Design review of a minibinder against a bacterial PTS EIIA type-2 domain-containing protein

Target sequence: MKLGDLLKENALIPNLSAHDKKGVLVEFAERAQAINPVLKKETVFQILHNREDLGSTAVGNGVAIPHGKVPGLDSIIAIFGRSEEGIDFQAHDEKPTHLFFVLLAPESAIGNHLQALARLSRLLKESHIREKLVNCPQEELYDFLLAEDEKI

Starting binder sequence: MRWFREILDVFRENGLEEFIEELERAFRRALRRLERAGDPEAYEREMQRVFYDAASMVVIYKAMVERGASEAEKRRFRRRLRRRLRRVA

Co-folded model of the target and the binder:
Amino acid sequence: MKLGDLLKENALIPNLSAHDKKGVLVEFAERAQAINPVLKKETVFQILHNREDLGSTAVGNGVAIPHGKVPGLDSIIAIFGRSEEGIDFQAHDEKPTHLFFVLLAPESAIGNHLQALARLSRLLKESHIREKLVNCPQEELYDFLLAEDEKI
Amino acid sequence: MRWFREILDVFRENGLEEFIEELERAFRRALRRLERAGDPEAYEREMQRVFYDAASMVVIYKAMVERGASEAEKRRFRRRLRRRLRRVA
Repeated sequence: MKLGDLLKENALIPNLSAHDKKGVLVEFAERAQAINPVLKKETVFQILHNREDLGSTAVGNGVAIPHGKVPGLDSIIAIFGRSEEGIDFQAHDEKPTHLFFVLLAPESAIGNHLQALARLSRLLKESHIREKLVNCPQEELYDFLLAEDEKI
Repeated sequence: MRWFREILDVFRENGLEEFIEELERAFRRALRRLERAGDPEAYEREMQRVFYDAASMVVIYKAMVERGASEAEKRRFRRRLRRRLRRVA
């Protein structure tokens, strides 16, 4: 699967306003509803919050991949968010999180959702990709993400 | 069930083969409960959600290990995962 099938340009939040973990999840839930009204923000927030309670989705090196399955959703969607100042997302390396990829999936898409999660983790493994995402102008983010996804 | 096979594959592919027997035991417990469920379709959806969450923890775990998670964090993860699997059904 290609990132461009999951992440649309209107699903980028280049400057997250939130200052803490709960606020970040609220902001993503609001954007999810704005992208697709089937995604009720209260439901999305609860799903993301409940998944975080199983163990943080912060993978380290300033990256988190919050995720969950949402009733009524027809296809996997991704939402990208960036925080210049960083958020305490309870990462194992104790570093603030600057780059977020939220993955929301239909209840029926188990294999595809897990594959998408693994693909995003691999994409964000490289330090030069993370550094570019943190530093690049907002108008370059989407094209850069798609170009790097093609290489893996 | 084909979706459960996908869950097993995630554990194998991410180096957690030690959990396969626990997964299979948890799945058998869940199947026994499904046989007597008042709403089998709703129960199966909940089964899928529970096992999916476990598989998603494994994918995140592999990413954390690749980024230098400590032995203490690895042990905490294995404890959390084992507790979740034991409480299935």

All structures and binding outcomes described here were computed, and none was measured.

The first candidate changed M57W in the binder's third helix and was predicted to bind far more weakly. Methionine had rested against target L54, and tryptophan reached target R51 as well. However, binder S56 lost its hydrogen bond to R51, binder D53 left L54, and binder E6 lost its bond to the target G111 backbone. The bulky ring probably displaced its neighbors.

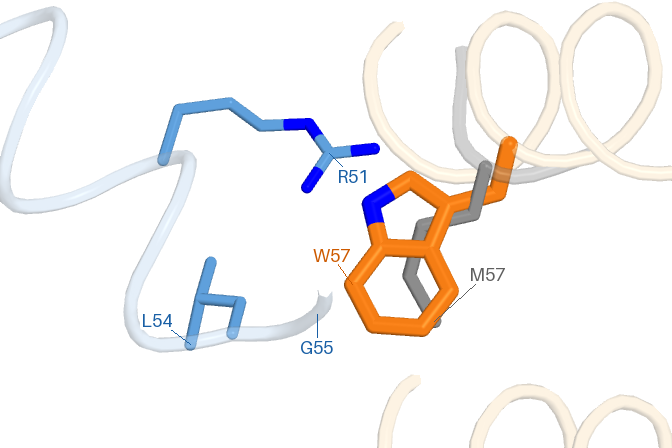
M57W beside target R51, L54 and G55, with the old side chain gray, the new one orange and target residues blue. Throughout, dashed lines are the polar contacts of just the one model drawn; a bond that most other predictions lack is treated as absent in the text.

Two third-helix changes, S56R and R67S, were together expected to reduce affinity. Binder S56 had hydrogen-bonded to target R51 and H67, whereas arginine lost those bonds and put positive charge near R51. Binder S67 traded arginine's contacts around target G60, S121 and K125 for hydrogen bonds to target H92 and the V59 backbone. Repulsion at 56 was plausible, but neither change was isolated.

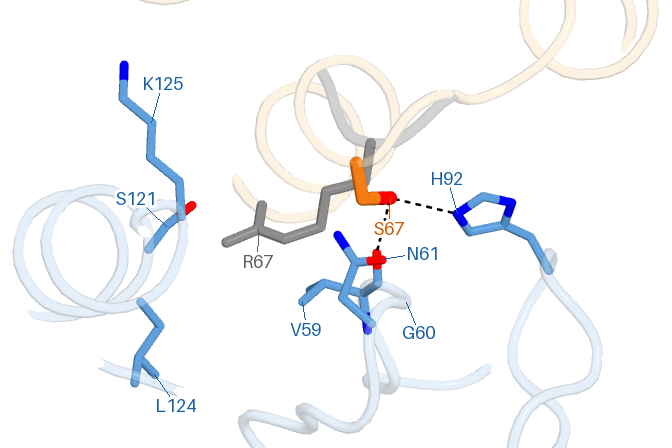
R67S with target V59, H92, S121 and K125.

R84Q, in the fourth helix, was computed to be favorable and became the template, the design on which further changes were made. Both side chains lay against target L54, so the contacts did not explain the gain. A neutral amide may simply have suited a leucine neighbor better than a charge did.

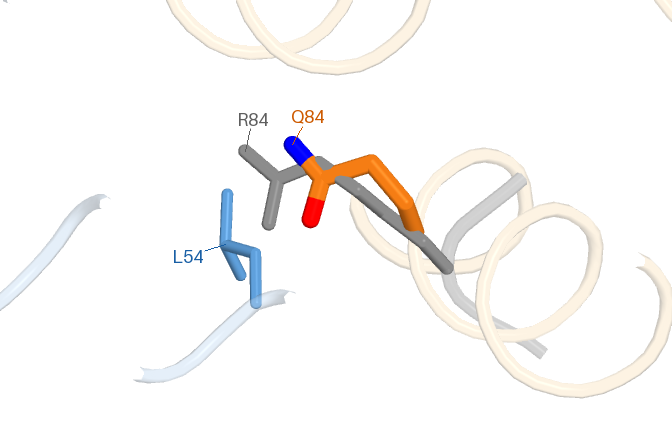
R84Q next to target L54.

Pairing I7V in the first helix with Q48M in the third left predicted affinity about the same. Binder I7 had only grazed target I110 and L114, and valine made no lasting contact. Methionine met target I110 as glutamine had. The template was kept.

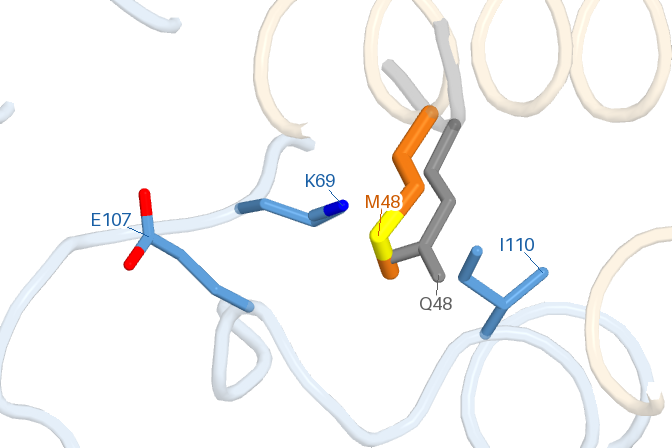
Q48M near target K69, E107 and I110.

The candidate combining Q48M, Y52G and E73H was predicted to bind more tightly. Binder Y52 had covered target K69, I110, H113 and L114; glycine gave up most of that contact, while binder D53 gained a salt bridge to K69. Removing the ring may have made room for this pairing. Binder M48 stayed on target I110, and H73, in the fourth helix, touched target H92 without glutamate's hydrogen bond. No single change could be credited, and all three entered the template.

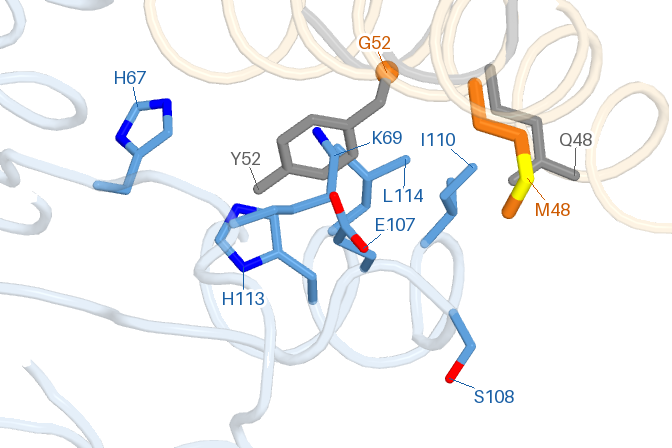
Y52G and Q48M with target K69, I110, H113 and L114.

R67N made no appreciable difference to computed affinity and was not retained. Arginine had lain along target V59, G60 and K125 and bonded to the S121 backbone. Asparagine instead hydrogen-bonded to target V59, N61 and H92, apparently an even exchange.

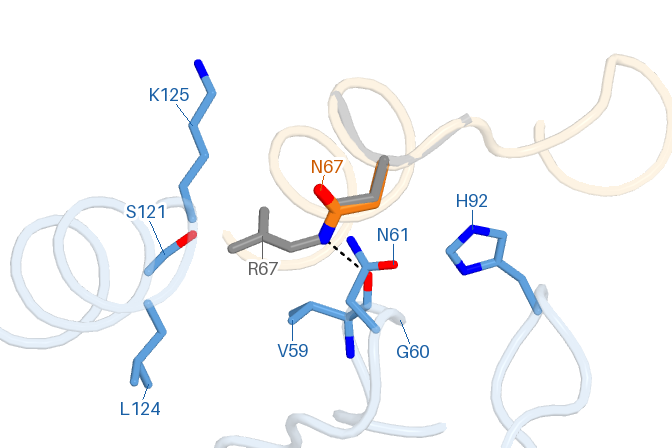
R67N among target V59, N61, H92, S121 and K125.

With M48Q and R67S, predicted binding again matched the template, which stayed in place. Binder Q48 still touched target I110, and S67 bonded to target V59 and H92, although the salt bridge from binder D53 to target K69 disappeared. That bridge therefore seemed dispensable. The tolerance of serine here also suggested that S56R had caused the earlier loss, though the template had since changed.

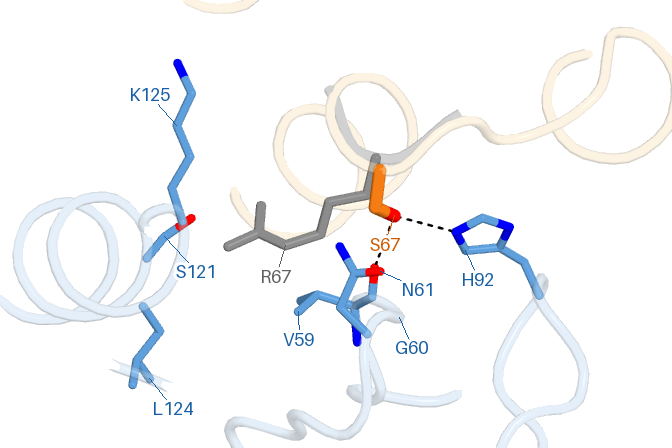
R67S near target V59, G60, H92 and K125.

A candidate carrying E6L, S56K and H73I was expected to reduce affinity sharply. Binder K56 reached target H113, L114 and L117, but lost serine's hydrogen bonds to target R51 and H67 and brought its charge close to target K69. Binder L6 could not bond to the target G111 backbone, while I73 remained against target H92. Binder D53 and Q84 also left target L54. The blame could not be divided, but a long cation at 56 had now accompanied two predicted losses.

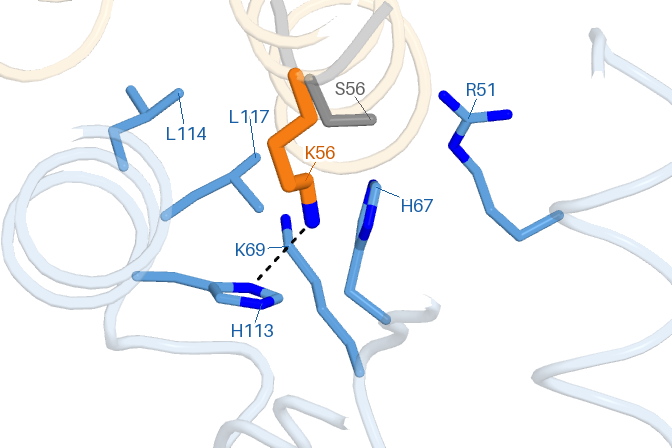
S56K with target R51, H67, K69 and H113.

R49S and M64Q, both in the third helix, were together expected to enhance affinity and were carried forward. Position 49 only brushed target K69 before and after, though serine removed a positive charge near it. Binder Q64 kept methionine's contacts with target V59 and H92 and added hydrogen bonds to the backbone of target S56 and A58. In the first helix, binder I7 gained contact with target I110, and V10 with target G111 and Q115. The amide's bonds offered a reasonable explanation, but M64Q was not tested alone.

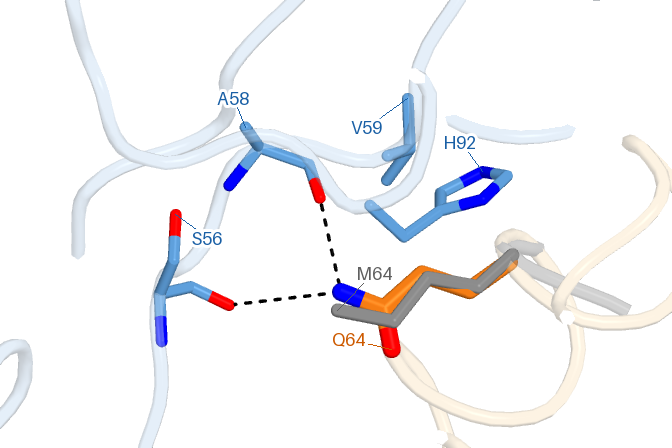
M64Q beside target S56, A58, V59 and H92.

For E13Y, in the first helix, computed affinity was essentially unchanged. A hydrogen bond to target Q115 gave way to tyrosine resting against the same residue, seemingly of similar worth. The template kept glutamate.

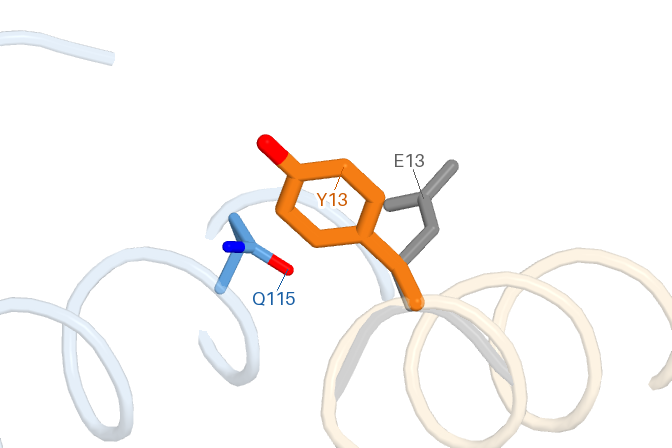
E13Y alongside target Q115.

E6R was likewise predicted to be neutral and was set aside. Arginine touched target G111 without glutamate's backbone hydrogen bond, and binder N14 gained contact with target A118. Neither that bond nor a negative charge appeared essential at position 6.

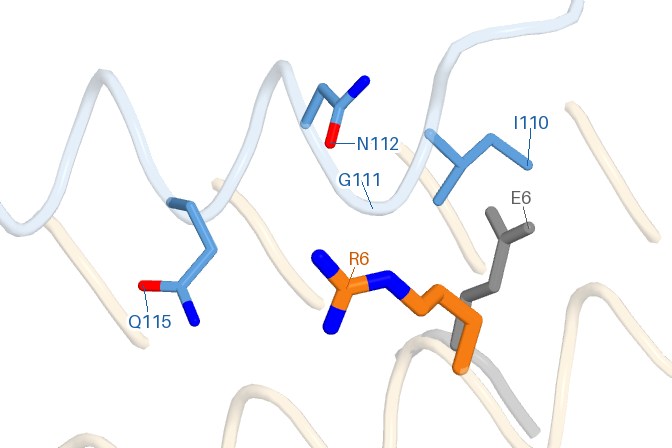
E6R near target I110, G111, N112 and Q115.

E6P with Q64D was computed to be strongly unfavorable. The shorter aspartate kept contact with target H92 but lost V59 and the bonds to the target S56 and A58 backbone. Unlike glutamine, its side chain could not donate hydrogen bonds. Proline touched target G111 but may have distorted the first helix, since binder V10 and E13 both lost target Q115. Either change could have been responsible.

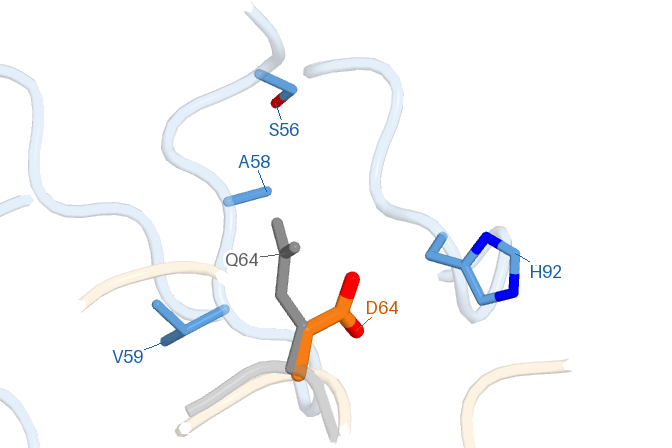
Q64D with target S56, A58, V59 and H92.

The third-helix pair I60V and A63Q was predicted to bind more weakly. Binder I60 had fitted among target T57, V59, H67 and L117, whereas valine reached only T57. Binder Q63 added contact with target S121, and binder E66 formed a salt bridge to target K125, but I7 and V10 in the first helix lost contacts. The new polar interactions apparently did not offset the poorer hydrophobic fit.

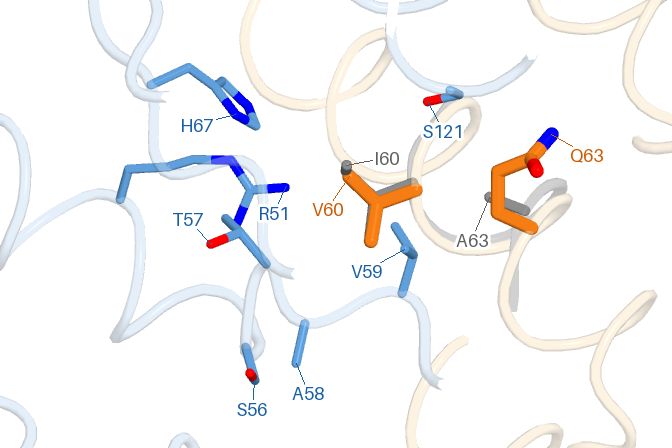
I60V and A63Q among target T57, V59, H67 and S121.

Together, W3K, E6T and G52I were expected to reduce affinity. Lysine replaced the binder's aromatic ring against target I110, and threonine lost the bond to target G111. Isoleucine refilled the space by target K69 and I110, and binder S49 bonded to K69, yet binder I7 left target I110 and V10 left target G111 and L114. Added bulk at 52 or the missing tryptophan may have unseated the first helix.

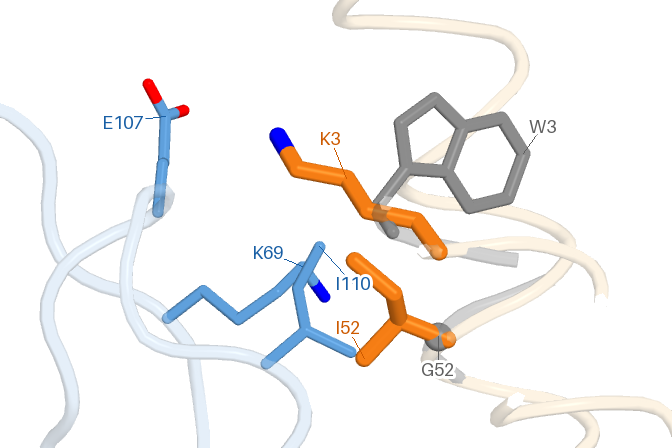
G52I and W3K near target K69, E107 and I110.

Combining V10L with the loop change A69M was computed to be unfavorable. Binder V10 had sat against target G111, L114 and Q115, but leucine held no stable contact, and binder E6, I7 and E13 lost interactions too. Methionine touched target H92 as alanine had. This pointed to leucine fitting poorly, although it was not isolated.

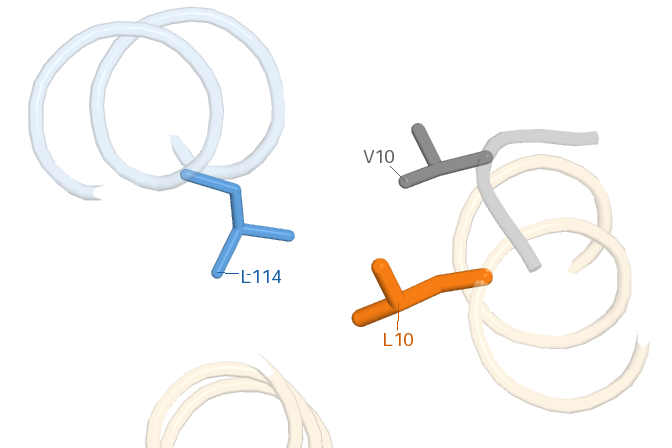
V10L beside target L114, with the old binder laid onto the new pose.

The best design was the template carrying Q48M, R49S, Y52G, M64Q, E73H and R84Q. It was predicted to bind far more tightly than the start, with a confidently modelled interface.

Final binder sequence: MRWFREILDVFRENGLEEFIEELERAFRRALRRLERAGDPEAYEREMMSVFGDAASMVVIYKAQVERGASEAHKRRFRRRLRRQLRRVA

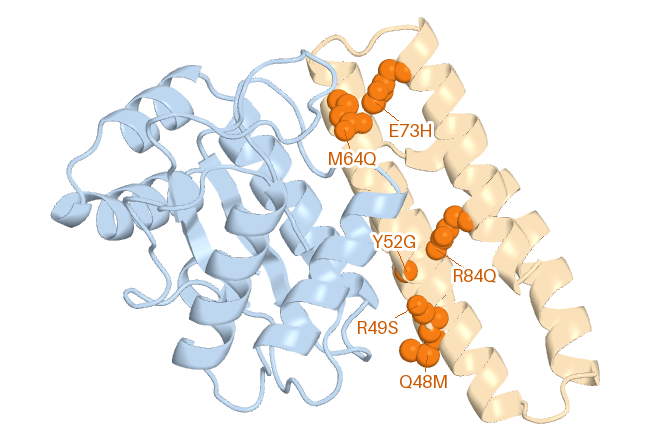
The final complex, with the target pale blue, the binder pale orange and side chains differing from the start as orange spheres.

Overall, the predictions favored a third helix with a small hydrogen-bonding serine at 56 facing target R51 and H67, methionine at 57 on target L54, isoleucine at 60 among target T57, V59, H67 and L117, and glutamine at 64 bonding to the target backbone. They also favored keeping binder W3, I7 and V10 against target I110 and L114, neutral glutamine at 84, and little bulk at 52. Binder positions 13, 48 and 67 tolerated the alternatives tried, and 6 accepted arginine. The clearest single change to avoid was tryptophan at 57. On the less certain evidence of combined changes, the predictions also disfavored positive charge at 56, proline at 6, leucine at 10, valine at 60 and aspartate at 64.